User: The target is an HTH hxlR-type domain-containing protein from Alphaproteobacteria.

Target sequence: MEVSPALTDPTNPMHADCPGRDVFKLITGRWTLLILWSLKSGTLRFFQIRDQVEGVSERVLSSALKDLCRHGLISRHVEPSVPPKVSYSLTPCGAGLLDVMGQITGWIASELDTIEAAKRRYDES

Starting nanobody, numbered sequentially along the chain: QVQLVESGGGLVQAGGSLRLSCAASGFSIEFHISAWYRQAPGKEREWVAAIDGLSGDTKYADSVKGRFTISRDNAKNTVYLQMNSLKPEDTAVYYCYVDADGEYWGQGTQVTVSA

This is the structural model for those sequences.
């Protein structure tokens, strides 16, 4: 019995076992885009990211940064200075993702009026 | 409220040992760098050791390497400094430090090493 080549594609998100599903969950997370955008300009300290990402708590930001580091989208740097400093920057992979997410935001901007009109029609019956 | 509370300081003879503790509350040390600093009278505060709460990786100042060991217990949210083979020049106030959503410092604990 031969297995179809389509059934062995590890990048097909329609498959439950697709390794990319964890990445899809991460990039659709509430804070992911905002954190990546904050790092577009360069390396930032934890408090600088927190200040730019309005509304995020220390606990939530810490967890998100851990997940982004774990997925190789950002790098966590430790500088042996006085006092010691931790900073974060995009990896090449993370910068690539930010470019893709920028295309999504561009689509939103171009379609926003159409989407809002559709919502109004739905709500007004 | 964020707090760092050091303990374990005291008077000890040269060659002796002490273990400092730093209990953190109001945030988790697991995601941040924790460190020990010390300040002798009339001198600038100097870095002694650091530990990454996430990886457990450690770094030491050359003056204490091989004699001091920094560690942490994430479940107890506590950082430790084991100081062995103490010398009179280790006499200082020792401060716990954590770099989180702000720079947090303890009030310090005195370590005095007599000749």
């Amino acid at each position: 019995m031969e297995v179809s080549p389509a059934l062995t594609d590890p990048t097909n998100p329609m498959h439950a076992d697709c390794p990319g599903r964890d990445v899809f969950k991460l990039i659709t997370g509430r804070w992911t885009l905002l954190i990546l955008w904050s790092l577009k300009s360069g390396t930032l300290r934890f408090f600088q990211i927190r200040d730019q990402v309005e509304g995020v708590s220390e606990r939530v930001l810490s967890s998100a940064l851990k997940d982004l580091c774990r997925h190789g989208l950002i790098s966590r740097h430790v500088e042996p200075s006085v006092p010691p400093k931790v900073s974060y920057s995009l990896t090449p992979c993370g910068a690539g993702l930010l470019d893709v997410m920028g295309q999504i935001t561009g689509w939103i901007a171009s379609e926003l009026d159409t989407i809002e009109a559709a919502k109004r029609r739905y709500d007004e019956s | 409220q964020v707090q760092l509370v050091e303990s374990g300081g005291g008077l000890v003879q040269a060659g002796g040992s002490l273990r400092l503790s730093c209990a953190a509350s109001g945030f988790s040390i697991e995601f941040h760098i924790s460190a020990w600093y010390r300040q002798a009278p009339g001198k600038e505060r100097e870095w002694v050791a650091a530990i990454d709460g996430l990886s457990g990786d450690t770094k030491y100042a050359d003056s204490v390497k091989g004699r001091f060991t920094i560690s942490r217990d994430n479940a107890k949210n506590t950082v430790y400094l084991q100081m062995n083979s103490l010398k009179p020049e280790d006499t200082a106030v020792y401060y716990c430090y954590v770099d989180a959503d702000g720079e947090y410092w303890g009030q310090g604990t005195q370590v005095t090493v007599s000749a």

Reply: Every structure and outcome here is a computed prediction, and nothing is measured.

User: What happens with arginine in place of the binder's Gly102, in CDR3?

Reply: The variant ranks higher and becomes the parent sequence. The contacts don't explain why: glycine has no steady partner, Arg102 sits near the like-charged target Arg50, and binder Asp101 loses its backbone hydrogen bond to that residue.

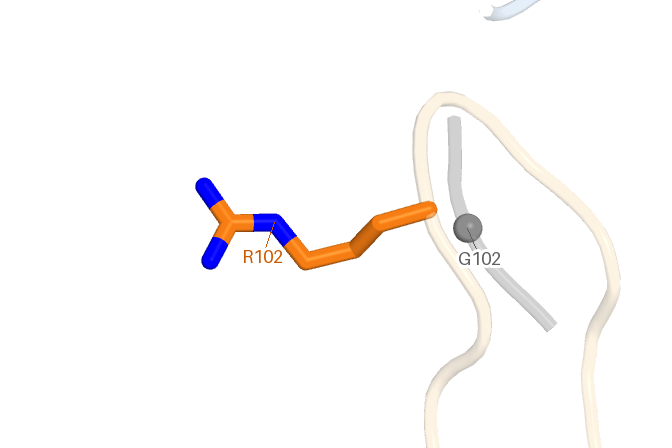
Arginine in place of Gly102, with no target residue near enough to draw; close-ups show old side chains gray, new ones orange and target residues blue. Dashes in these pictures mark polar contacts in a single prediction; only those that persist from model to model count as bonds in the text.

User: Next, isoleucine in place of Ala50 and tyrosine in place of Lys59 in CDR2, with glutamate in place of Asp101?

Reply: That is a predicted loss, with a different pose. Ile50 and Tyr59 both lie against target Pro80, but Lys59's hydrogen bonds to the backbone of that loop disappear. Glu101 meets target Arg59, giving up aspartate's salt bridge with Arg50. Any of the three could be responsible.

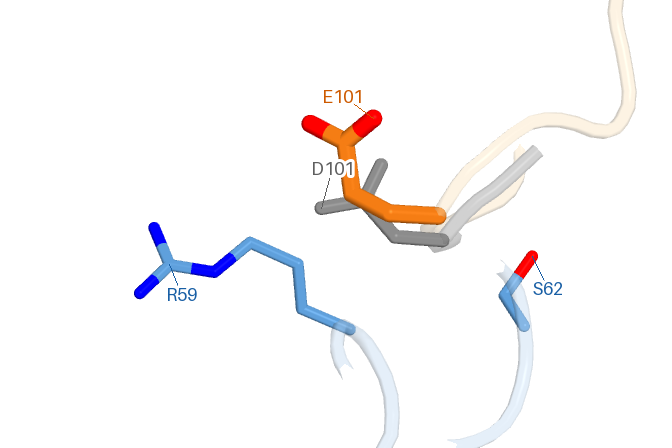
Glutamate in place of Asp101 near target Arg59 and Ser62, with the old binder laid onto the new pose.

User: And glutamate in place of His32 in CDR1, with glutamine in place of Asp52 in CDR2?

Reply: It ranks far lower, and no reliable pose emerges. In the parent, His32 rests on target Phe46 and hydrogen-bonds to Glu58, while Asp52 pairs with target Arg76. Glutamate may repel Glu58, and neutral glutamine cannot form a salt bridge.

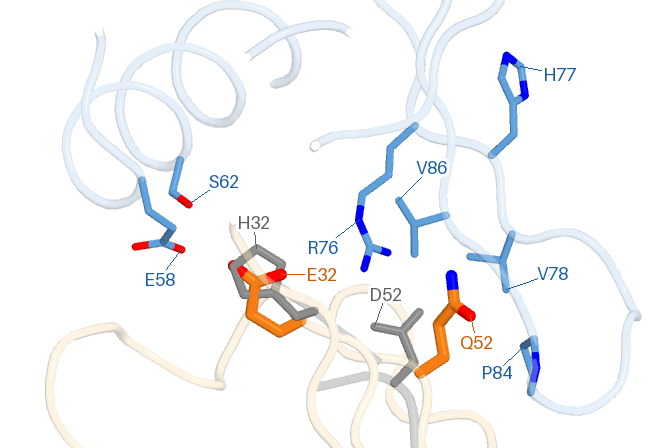
Glutamate in place of His32 and glutamine in place of Asp52, laid onto the earlier pose near target Glu58 and Arg76.

User: What about isoleucine in place of Leu54 in CDR2 and glutamate in place of Asp99 in CDR3?

Reply: The modelled interaction gets weaker. Position 54 still leans on target Arg76, position 99 keeps its salt bridge with Arg45, and binder Tyr37 newly touches Pro83. These contacts offer no clear cause.

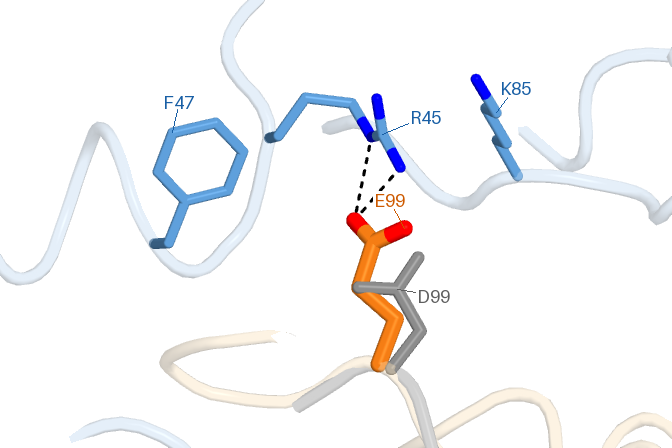
Glutamate in place of Asp99, with target Arg45, Phe47 and Lys85.

User: How do alanine in place of Gly26 and aspartate in place of Glu30 fare in CDR1?

Reply: They bring a predicted gain, and both join the parent sequence. Position 26 only grazes target Glu58 either way. Glu30 has no steady partner in the preceding parent, whereas Asp30 forms a salt bridge with target Lys66. The shorter acid may position its charge better, though alanine could contribute too.

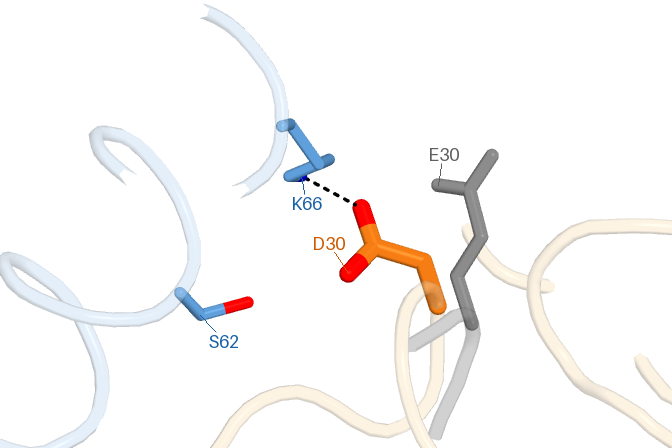
Aspartate in place of Glu30, with target Ser62 and Lys66.

User: Suppose isoleucine in place of Leu54 and glutamate in place of Asp99 come with aspartate in place of Ala100?

Reply: This scores far below the parent. Ile54 stays on target Arg76, but Glu99 only brushes Arg45, and Asp100, like alanine, hardly meets Phe47. Binder His32 and Lys59 lose hydrogen bonds, and Asp101 leaves target Phe46. Three consecutive acids may be hard to accommodate, though no substitution is isolated.

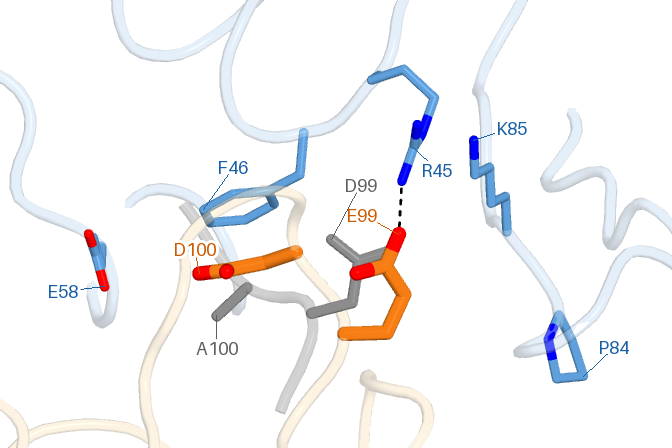
Glutamate in place of Asp99 and aspartate in place of Ala100, with target Arg45, Phe46 and Glu58.

User: What of asparagine in place of Phe27 in CDR1, plus glutamate in place of Asp99?

Reply: The predicted loss is large, and the binder cannot be placed with confidence. The parent's Phe27 lies against target Glu58, and Asp99 pairs with Arg45. Removing the aromatic ring might unsettle CDR1, but the two effects cannot be separated.

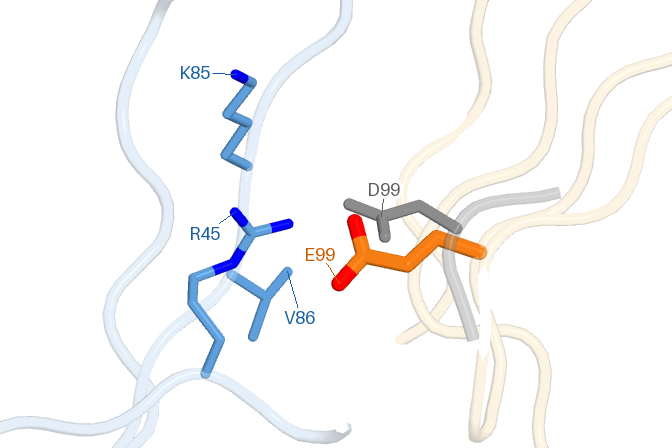
Glutamate in place of Asp99, laid onto the earlier pose near target Arg45, Lys85 and Val86.

User: And tryptophan in place of Ala100 alone?

Reply: It is expected to be a weaker binder. Alanine skims target Phe46 and Phe47, while tryptophan settles against Glu58. Despite new contacts from binder Asp99 and Arg102, Asp101 loses its packing on target Phe46 and Glu58, suggesting that the bulky ring displaces its neighbour.

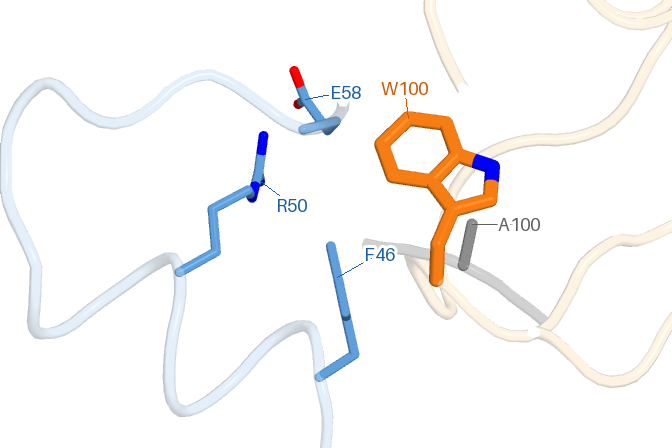
Tryptophan in place of Ala100, with target Phe46, Arg50 and Glu58.

User: In CDR1, what about arginine in place of Ser28, asparagine in place of His32 and valine in place of Ile33?

Reply: The variant ranks much lower and has no dependable pose. Ser28 is marginal in the parent, but His32 engages target Phe46 and Glu58, and Ile33 fits against Pro84 and Val86. Shrinking both may leave too little surface in contact.

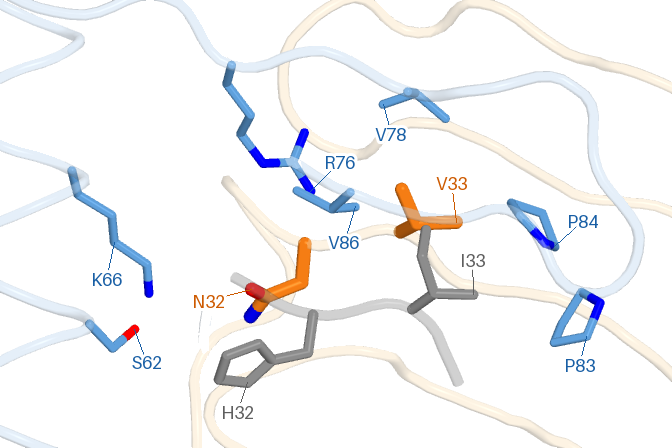
Valine in place of Ile33 and asparagine in place of His32, with target Ser62, Pro84 and Val86 among the residues drawn.

User: Then threonine in place of Ser28 and glycine in place of Asp101?

Reply: The ranking is about level, so the parent stays. Position 28 remains peripheral. Glycine gives up aspartate's packing and its salt bridge to target Arg50, and binder His32 and Lys59 lose hydrogen bonds. New backbone hydrogen bonds, from binder Asp99 to target Arg45 and Ala100 to Phe46, may compensate.

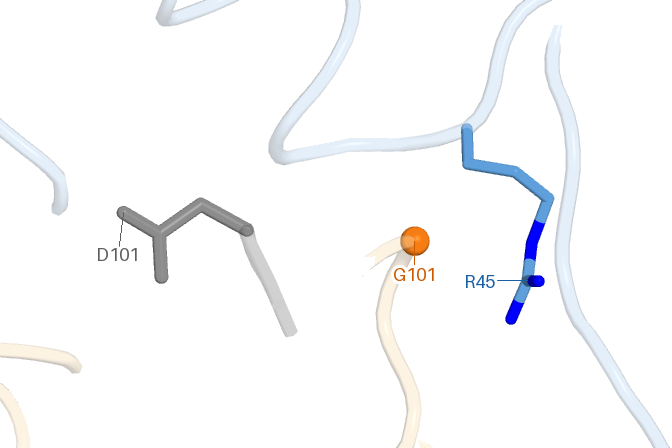
Glycine in place of Asp101 near target Arg45, with the old binder laid onto the new pose.

User: What does isoleucine in place of Leu54 do by itself?

Reply: The modelled interaction gets much weaker. Both side chains lie against target Arg76, so the contacts leave this unexplained. Isoleucine branches nearer the backbone, which may suit CDR2 poorly, and it plausibly contributes to the losses in rounds four and six.

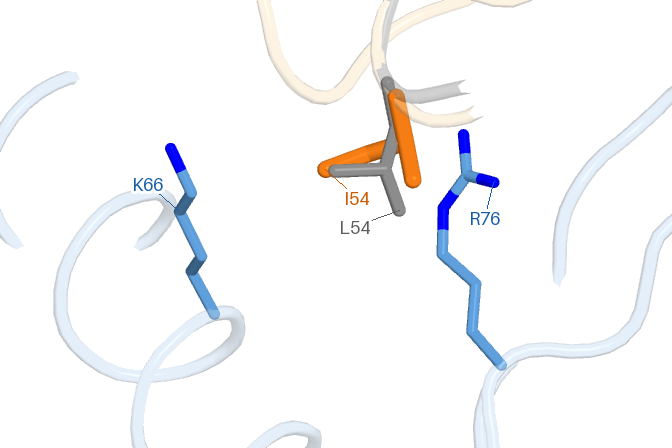
Isoleucine in place of Leu54, with target Lys66 and Arg76.

User: How about glutamate in place of Asp99, aspartate in place of Ala100 and glycine in place of Asp101?

Reply: This scores above the parent, and all three carry forward. Glu99 keeps the salt bridge with target Arg45. Where alanine made only glancing contact, Asp100 nestles against target Phe46 and Phe47, with backbone-to-backbone hydrogen bonds to both. Gly101 surrenders the Arg50 salt bridge, but binder Arg102 now lies on Phe47 and pairs with target Asp51, and Ser28 hydrogen-bonds to Glu58. Glycine's flexibility may let the loop settle, although the credit belongs to the combination.

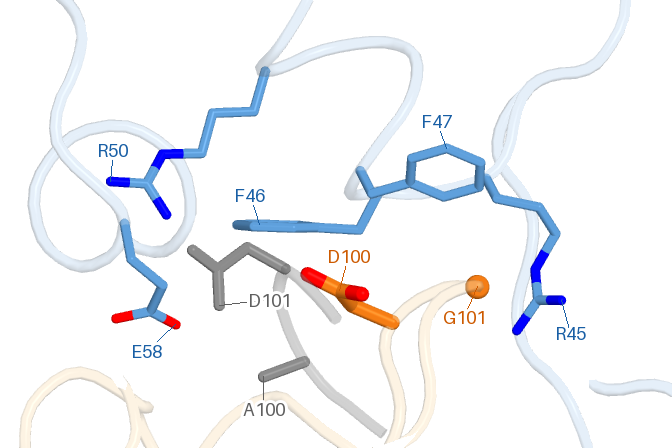
Aspartate in place of Ala100 and glycine in place of Asp101, with target Arg45, Phe46, Phe47, Arg50 and Glu58.

User: What follows from arginine in place of Ser28, glutamine in place of Phe31 and glutamine in place of His32?

Reply: A predicted loss follows. Phe31 fills a site lined by target Phe46, Ser62, Leu65, Lys66, Arg76 and Tyr88. Glutamine adds hydrogen bonds there but abandons most of that packing, probably a poor trade. Arg28 and Gln32 still touch the target but lose their predecessors' hydrogen bonds to Glu58.

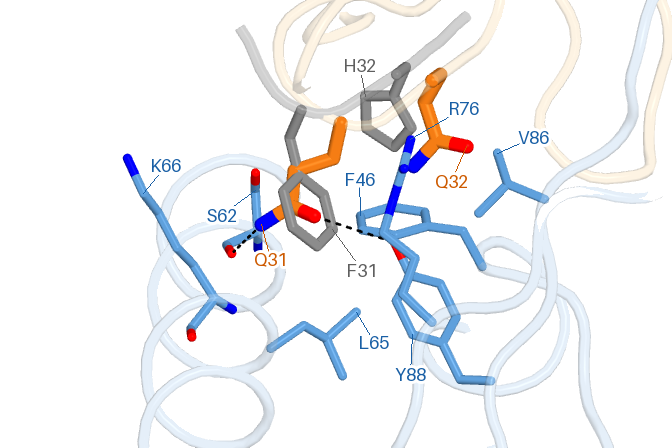
Glutamine in place of Phe31 and of His32, with target Phe46, Ser62, Leu65 and Tyr88.

User: And alanine in place of Ser28, with tyrosine in place of Gly101?

Reply: The pair ranks lower. Alanine lacks serine's hydroxyl and loses hold of target Glu58. Tyr101 reaches target Phe46 and Glu58, but binder His32 loses its Glu58 hydrogen bond and Glu99 its Arg45 salt bridge. The added bulk may disrupt more than it supplies.

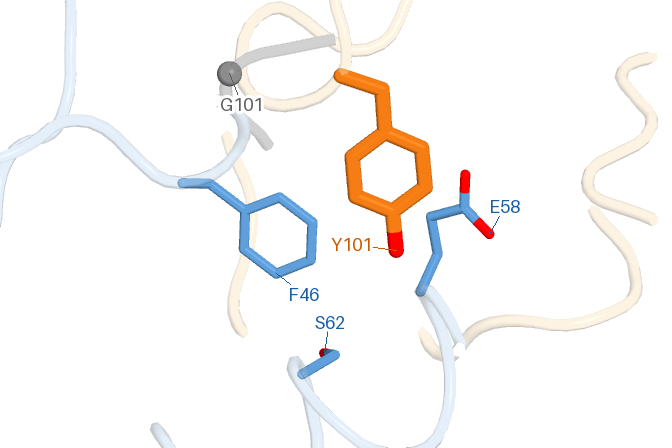
Tyrosine in place of Gly101 near target Phe46, Glu58 and Ser62, with the old binder laid onto the new pose.

User: What about arginine in place of Phe27 and phenylalanine in place of Ser28?

Reply: The modelled interaction weakens. Phe27 only skims target Glu58, while Arg27 lies against the like-charged Arg59. Phe28 covers Glu58 without serine's hydrogen bonds, and binder His32 loses its bond there too. That acid seems to prefer polar partners.

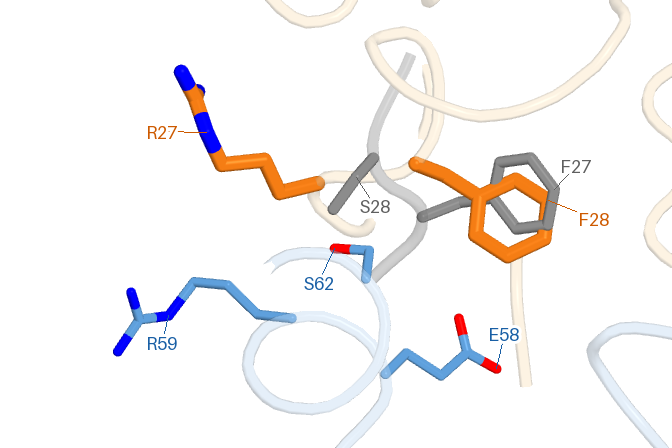
Phenylalanine in place of Ser28 and arginine in place of Phe27, with target Glu58, Arg59 and Ser62.

User: And leucine in place of Ile33, with asparagine in place of Gly101?

Reply: It scores below the parent, and the pose shifts. Leucine keeps isoleucine's contacts with target Pro84 and Val86, and Asn101, like glycine, makes little contact. Binder Ser28 loses its hydrogen bonds to Glu58, and Phe31 leaves Ser62. Either substitution could drive the shift.

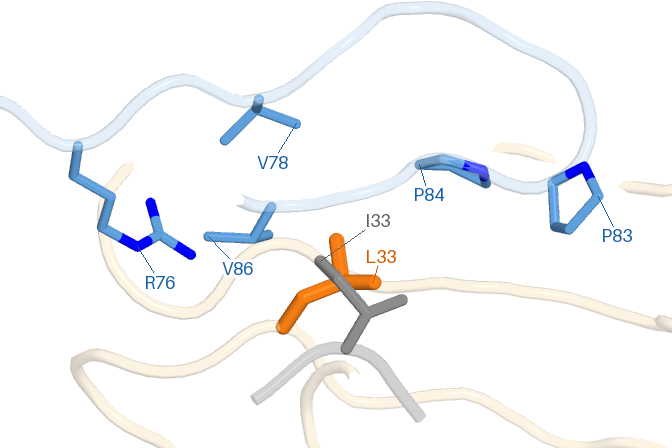
Leucine in place of Ile33, with target Val78, Pro83, Pro84 and Val86.

User: Which design is best overall?

Reply: The one from round twelve, carrying Ala26, Asp30, Glu99, Asp100, Gly101 and Arg102. It ranks far above the start, with a confidently predicted interface.

Final sequence: QVQLVESGGGLVQAGGSLRLSCAASAFSIDFHISAWYRQAPGKEREWVAAIDGLSGDTKYADSVKGRFTISRDNAKNTVYLQMNSLKPEDTAVYYCYVEDGREYWGQGTQVTVSA

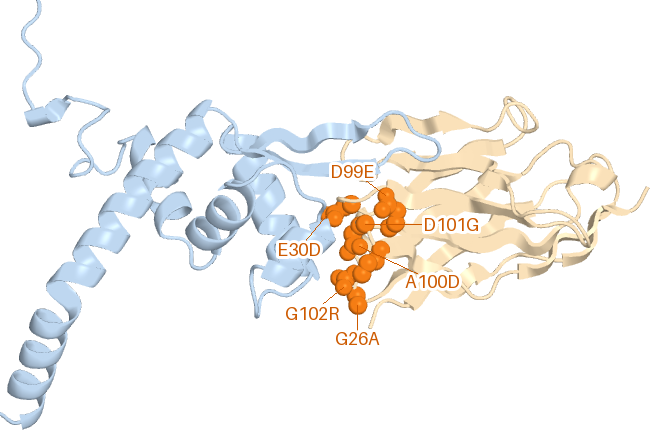
The final complex, with the target pale blue, the binder pale orange and side chains that differ from the start as orange spheres.

User: What does this target want from a binder?

Reply: In CDR1, the predictions favor an aromatic Phe31 against the target's Leu65 and Tyr88, with Ser28 and His32 hydrogen-bonding to Glu58. The target's proline-rich loop takes nonpolar packing from binder Ile33, Ala35, Trp47 and Tyr97, and backbone hydrogen bonds from Lys59. Target Arg76 is met by acidic Asp52 and by Leu54.

In CDR3, they favor an acid at 99 for target Arg45, Asp100 with its backbone against Phe46 and Phe47, a flexible Gly101, and Arg102 facing Asp51.

They disfavor isoleucine at 54 and tryptophan at 100, each tested alone. On evidence from combined substitutions, they also argue against replacing Phe27, Phe31 or His32, enlarging Gly101, or stripping target Glu58 of its hydrogen-bond partners.